# Design review of a nanobody against Immunity protein 50

The starting design was a 120-residue nanobody (VHH) modelled against Immunity protein 50 from Bacillaceae, where it sat across a helix near the target's N-terminus and the strand that follows. All structures and effects on binding described here were computed, and none was tested by experiment.

Target sequence: MINNIDLITAKTGRFSLGDFKYIVGFFLSFQIELSEKTSLLDIDYIYEVDNNQYIIRLRFYHPEDINFESGGPYHQINFTIDDIRDCGWEDKNYKVFDYEDETLRFYCTQIEVISVKETVYII

Starting nanobody sequence: QVQLQESGGGLVQPGGSLRLSCAASGSVSNIYSMGWYRQTPGNQRELVATITSDGKINYADSLKGRFTISRENAENTVYLQMNSLKPEDTAIYYCKYVLLLGEFEAYNYWGQGTQVTVSS

Co-folded model of the target and the binder:
């Protein structure tokens, strides 16, 4: 389950993975909080609904096996998430990837919406 | 098709209390969250409070401590307890449900709104 989906639906009326169109930011960090080590991948996406554009930050907890094939002045994404909790893999709850070309692929434990802001993004 | 029915609005004196409720009817399954928003004329709807199906609660910062959101799981009903009401709380209060369609799709449903008026 993705946390804080309400931040998206409150502004846009719906949440759908197919509405995520481009990646505009990619931030990997390693943190220590109250003696707990946490790795985070924050990705900023362009999200499009009904001719409106939003920049949405998603936070992926404990990302593993990150593969990202970048190039050019923009990155189109065909974003999807598979729930793999039933596959018996420890510490991997979700597979996050580009379903067309796999230009992005990683695993994570938890997914959270951090922010949603109106924007204009021109390719 | 989901339909939402708000109740409990009305006229109350400053310092008073009201309890709003919102019940869902129709094909209600896979509730992600329920919540309350309010709107004054000429302004956008603003968040009051939300509660997720797993019990996570979020309040607008300015309203924290005076308003309490709760839910009745068995009847798909959400409540807003509003205490210490002030004239600036006067607004139309809307309930909102977010329903999941599949694992990673969600849609809003809005109620028709209920008027809350705080005046002496």

Numbering is sequential along each chain and follows no antibody scheme. The binder's CDR1 met the target's N-terminus and helix through Tyr32 and Ser33, while its framework residue Tyr37 rested on target Ala10. CDR3 touched the same helix, formed backbone hydrogen bonds with target Gly13 and Phe15, and placed Phe104 against a hydrophobic patch. Each variant was compared with the baseline, meaning the best design up to that point.

1. N108R replaced the binder's Asn108 in CDR3, which lay against target Thr9 and Gly13, hydrogen bonding to the side chain and backbone of Thr9 and, backbone to backbone, to Gly13. The variant ranked far lower and was set aside. It could not be placed reliably on the target. Arginine may have been too long for this close approach, and its charge may have been unfavorable near target Arg14.

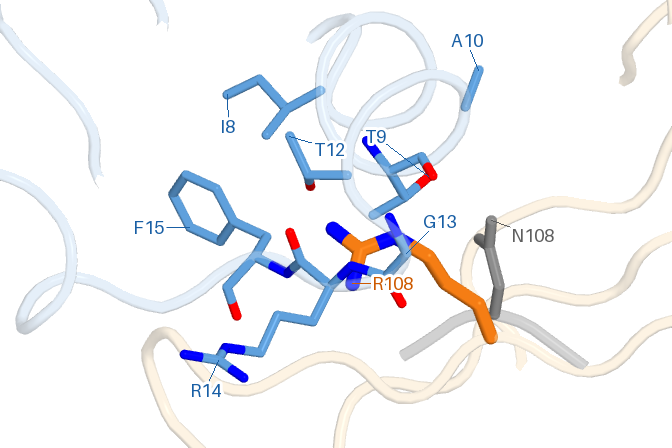
N108R overlaid on the earlier design's pose, with the old side chain in gray, the new one in orange and target residues, including Thr9, Gly13 and Arg14, in blue. These views use one predicted model apiece and draw its polar contacts as dashes; the text goes by what most predictions agree on, which may be fewer bonds.

2. E103R reversed the charge of Glu103 in CDR3, which sat close to the similarly charged target Asp83. This replacement was expected to hurt greatly, so the baseline stood. No dependable bound arrangement emerged. Target Arg85 also lies nearby, so arginine may have exchanged one repulsion for another while giving up a useful attraction.

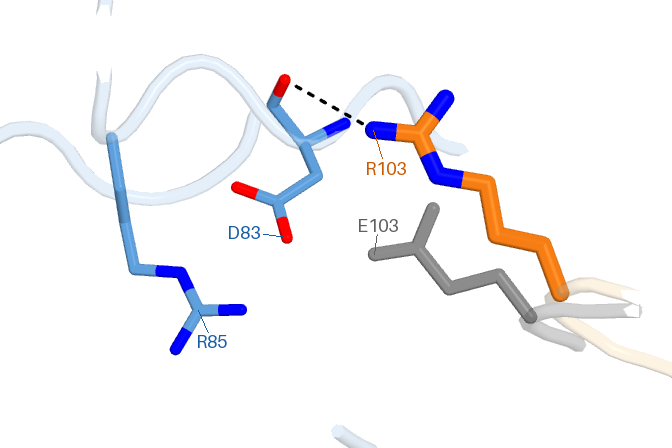
E103R beside target Asp83 and Arg85.

3. S33Y put an aromatic ring in place of CDR1's Ser33, a hydrogen-bond partner of target Asp6. It ranked far worse, and serine stayed. The variant's position on the target was uncertain, but a plausible reading is that tyrosine needed more room than the face of the helix allowed.

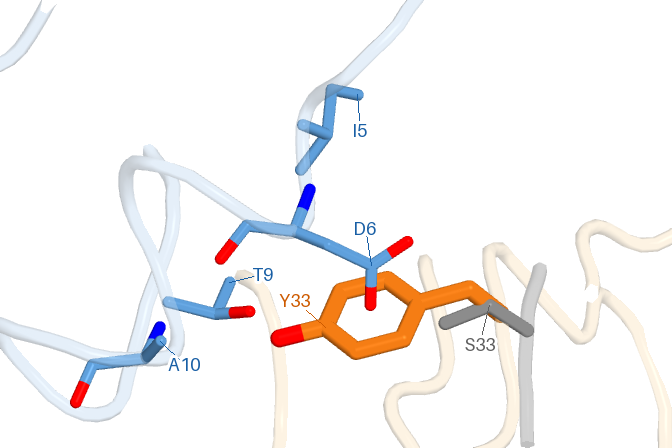
S33Y overlaid on the earlier design's pose, with target Ile5, Asp6, Thr9 and Ala10.

4. Y32R changed Tyr32 in CDR1, which nestled against target Met1, Ile5 and Asp6 and hydrogen bonded to the backbone of Ile2, Asn4 and Ile5. The modelled interface deteriorated sharply, and the replacement was dropped. There was no trustworthy pose from which to read new contacts. Arginine can donate hydrogen bonds, but its flexible, charged chain probably could not stand in for a rigid ring holding a hydroxyl at the start of the helix.

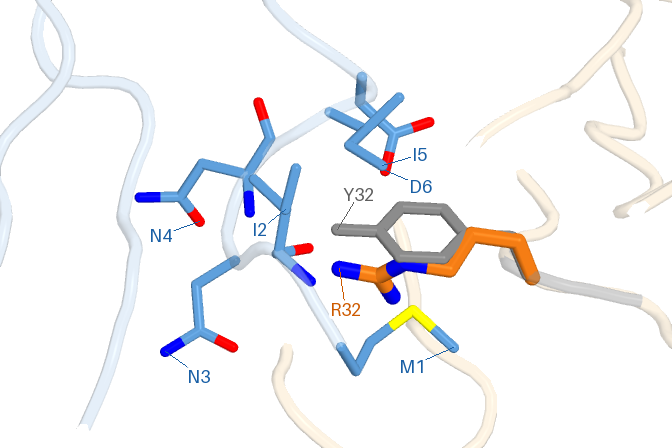
Y32R overlaid on the earlier design's pose, with target Met1 through Asp6.

5. E105W introduced tryptophan at Glu105 in CDR3, which touched target Ser16 and formed a hydrogen bond with it. Ranking far below the baseline, the variant was not carried forward. Its binding mode was unresolved. The large ring may have disturbed the loop's fit along the target strand, and the loss of negative charge may also have mattered.

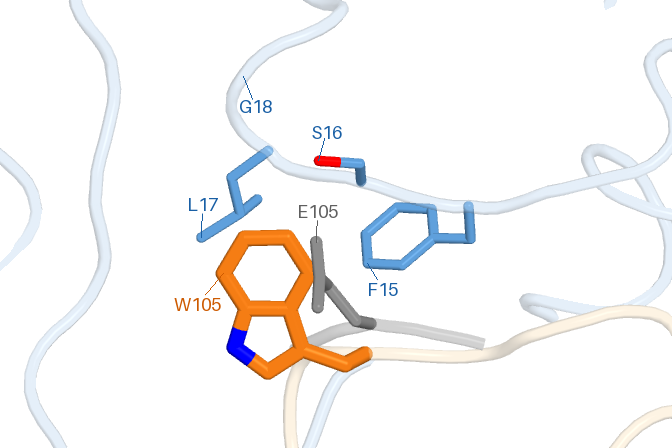
E105W with target Phe15, Ser16, Leu17 and Gly18.

6. Y107E exchanged CDR3's Tyr107, which leaned on target Arg14, for glutamate. The variant ranked higher and became the baseline. Glu107 only grazed target Gly13 and Arg14, while the binder's Lys96 gained a hydrogen bond to target Thr9. A negative charge near Arg14 may have offered a longer-range attraction, but no salt bridge appeared there, so the contacts only partly explained the gain.

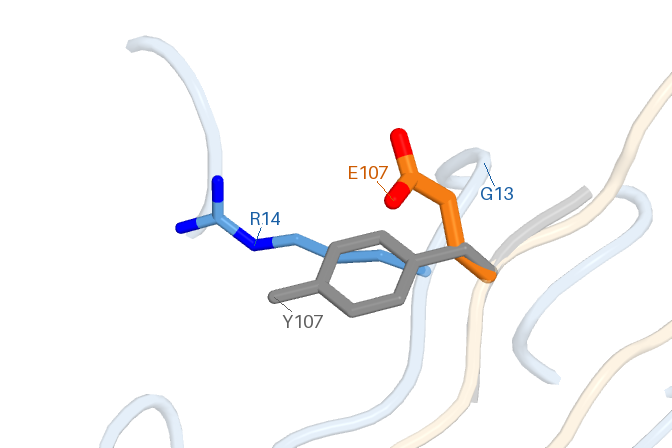
Y107E beside target Gly13 and Arg14.

7. Y32D placed aspartate at the binder's Tyr32, which in this baseline touched target Ile5 and kept its hydrogen bonds to the backbone of Ile2, Asn4 and Ile5. The replacement was expected to hurt severely, and tyrosine was retained. The complex could not be modelled with confidence. Aspartate often suits the start of a helix, but here it was probably too short to reach the backbone and could not supply the ring's packing.

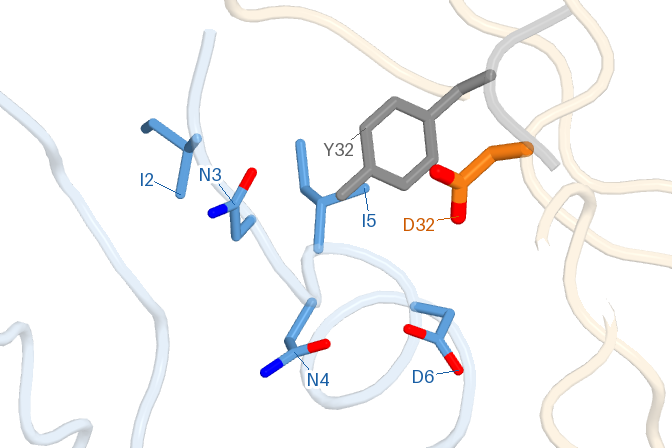
Y32D with target Ile2 through Asp6.

8. V98R lengthened and charged Val98 in CDR3, which made only light contact with target Asp6 and Thr9. The result ranked far worse, leaving the baseline unchanged. No credible pose was found, and so nothing supported a salt bridge to Asp6. Despite its light contact, valine may have occupied a space too confined for arginine.

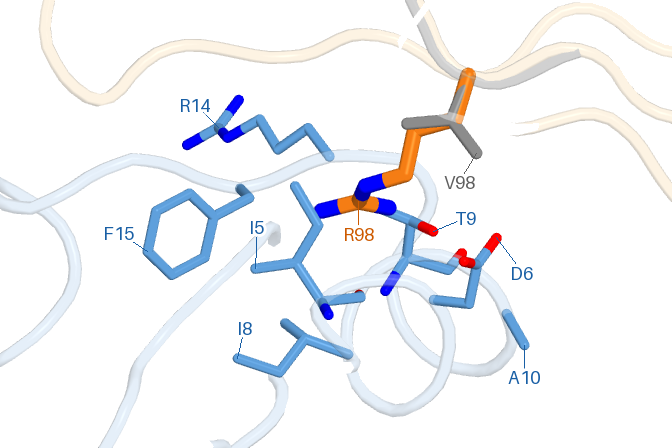
V98R overlaid on the earlier design's pose, with target residues including Ile5, Asp6, Thr9 and Phe15.

9. K96Y substituted tyrosine for Lys96 at the base of CDR3, which formed a salt bridge with target Asp6 and a hydrogen bond with Thr9. The modelled interface improved, and K96Y joined Y107E in the baseline. Tyr96 kept a hydrogen bond to Thr9, added one to the backbone of target Ala10 and rested against that residue. Elsewhere, binder Tyr32 regained contact with target Asp6, and binder Glu105 lost its hydrogen bond to target Ser16. Packing and hydrogen bonding on the helix apparently outweighed the lost salt bridge.

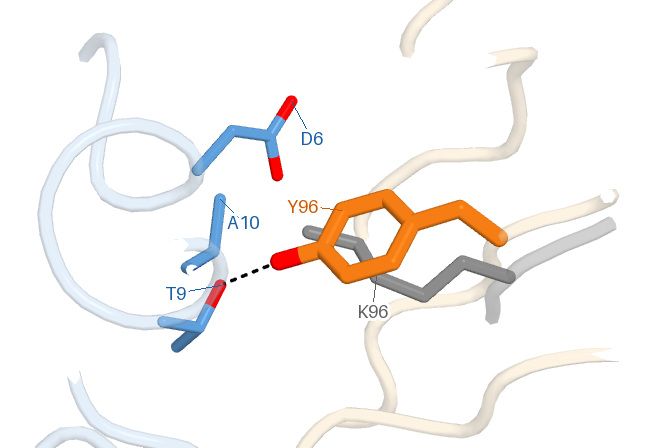
K96Y with target Asp6, Thr9 and Ala10.

10. L100I swapped CDR3's Leu100, which lay against target Met1, for its isomer. The variant ranked lower and was not kept. Ile100 scarcely reached Met1, and binder Glu103 lost its packing against target Asp83. Branching closer to the backbone may have reduced the side chain's reach and shifted the loop.

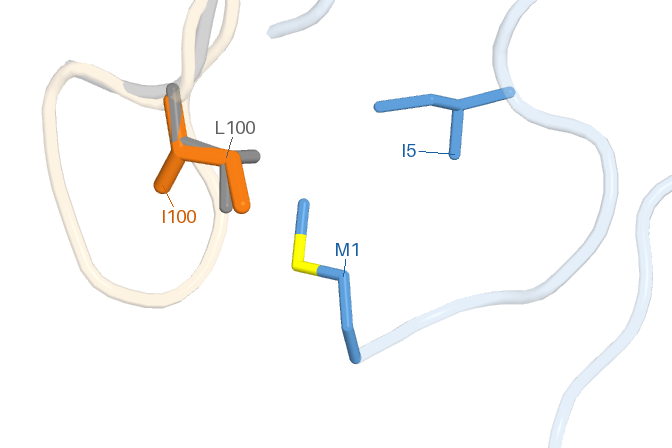
L100I beside target Met1 and Ile5.

11. F104I replaced the ring of the binder's Phe104, which was seated among target Ile2, Leu17, Ile81 and Tyr94. The modelled interface deteriorated greatly, so phenylalanine stayed. Of that patch, Ile104 touched only Leu17, with which it also formed a backbone hydrogen bond. Binder Glu105 and Ala106 gained contact with target Ser16 and Phe15, respectively, while binder Tyr32 parted from target Met1 and binder Glu103 from target Asp83. Closer contact along the strand apparently could not make up for a side chain too short to span the patch.

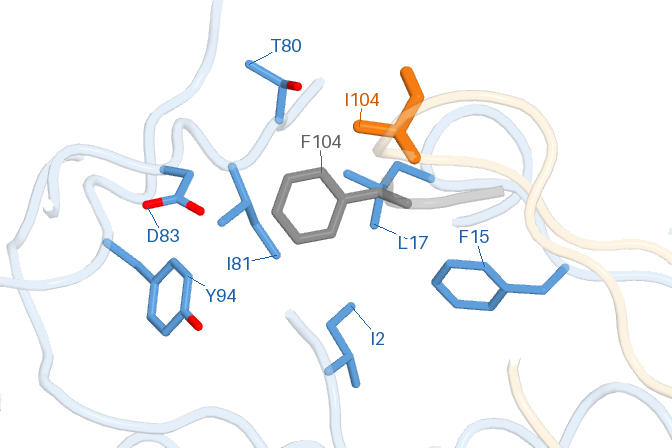
F104I with target residues including Ile2, Leu17, Ile81 and Tyr94.

12. N108D gave a negative charge to the binder's Asn108, which at this stage touched target Thr9 and Gly13 and hydrogen bonded to the backbone of each. It was expected to help and entered the baseline alongside K96Y/Y107E. Asp108 still touched both residues and kept the backbone pairing with Gly13, but lost the bond to Thr9. Around target Asp6, binder Val98 gained contact, Tyr32 lost it and Ser33 gave up its hydrogen bond. These contacts did not readily explain the gain. One possibility, consistent with N108R, is that a short, acidic side chain suited the neighborhood of target Arg14.

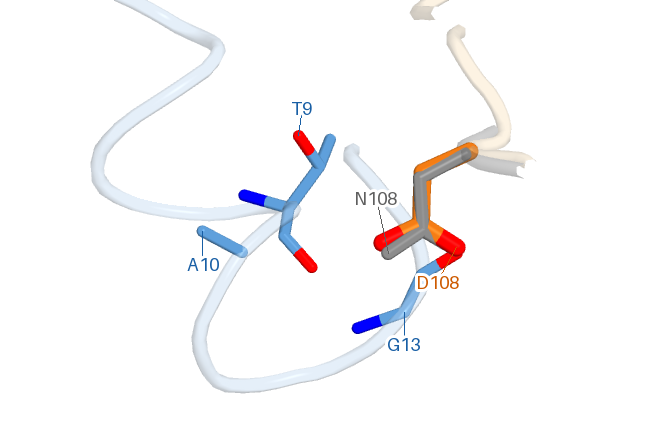
N108D with target Thr9, Ala10 and Gly13.

13. Y32L put leucine at the binder's Tyr32, then in contact with target Met1 and Ile5 and hydrogen bonded to the backbone of Ile2, Asn4 and Ile5. This variant ranked far lower and was discarded. Leu32 made no lasting contact with the target. Binder Val98 also lost contact with target Thr9, and binder Glu103 lost both its packing against target Asp83 and a salt bridge it had been making with Arg85. Together with Y32R and Y32D, this suggested that neither polarity nor hydrophobicity alone could replace tyrosine's ring and hydroxyl.

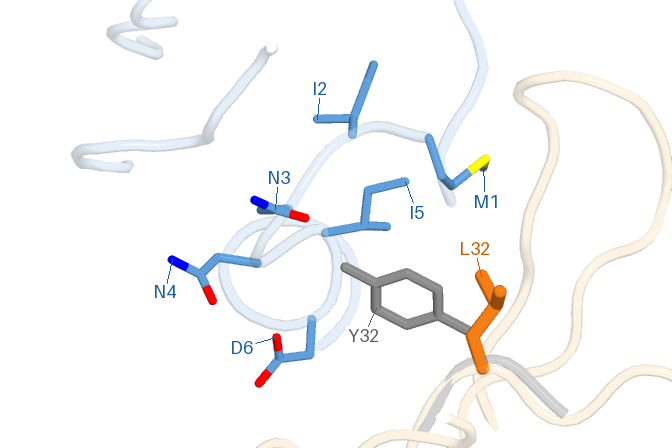
Y32L with target Met1 through Asp6.

14. Y96M exchanged the binder's Tyr96, which hydrogen bonded to target Thr9 and the Ala10 backbone while resting on Ala10, for methionine. It ranked far worse than the baseline, which kept its tyrosine. Met96 found no consistent partner on the target. The benefit of K96Y therefore probably came from tyrosine's own contacts, more than from the removal of lysine's charge.

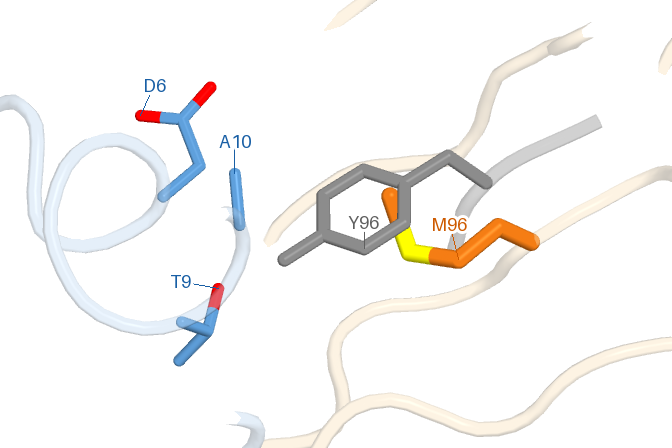
Y96M with target Asp6, Thr9 and Ala10.

15. F104M set a flexible side chain in place of the binder's Phe104, still seated against target Ile2, Leu17, Ile81 and Tyr94. The modelled interface deteriorated, and the replacement was not adopted. Met104 reached Ile2, Leu17 and Ile81 but missed Tyr94, while binder Glu103 lost its packing against target Asp83 and its salt bridge with Arg85. Methionine covered more of the patch than isoleucine had, which may explain the smaller setback.

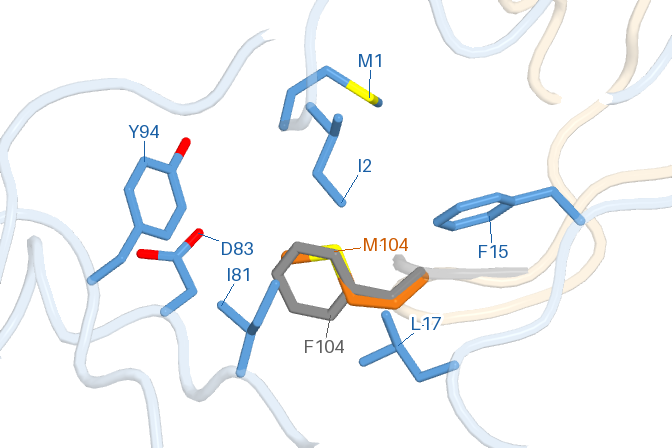
F104M with target residues including Ile2, Leu17, Ile81 and Tyr94.

The best design overall was K96Y/Y107E/N108D. It ranked far better than the starting design, and its interface was predicted with confidence.

Final nanobody sequence: QVQLQESGGGLVQPGGSLRLSCAASGSVSNIYSMGWYRQTPGNQRELVATITSDGKINYADSLKGRFTISRENAENTVYLQMNSLKPEDTAIYYCYYVLLLGEFEAEDYWGQGTQVTVSS

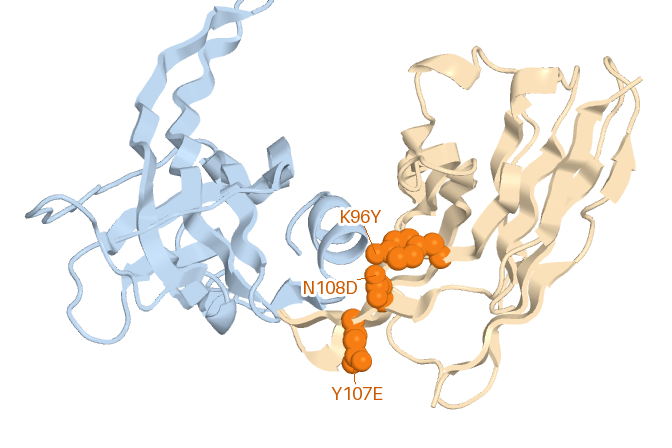
The whole final complex, with the target in pale blue, the binder in pale orange and the K96Y/Y107E/N108D side chains as orange spheres.

Against this target, the predictions favored a binder anchored by aromatic side chains. Tyr32 combined packing with hydrogen bonds to the backbone at the start of the target helix, Tyr96 engaged target Thr9 and Ala10, and Phe104 spanned target Ile2, Leu17, Ile81 and Tyr94. Binder Tyr37 and Val98 added packing on the helix, while the backbones of Ala106 and Asp108 paired with target Phe15 and Gly13. Acidic side chains were preferred at binder positions 103, 105, 107 and 108 among those tried, although only Glu103 formed a salt bridge in the final model, with target Arg85. Leucine was favored over isoleucine at position 100. The predictions argued against non-aromatic replacements for the anchors, bulky rings at binder positions 33 and 105, and arginine at 32, 98, 103 or 108, even where an acidic target residue lay close by.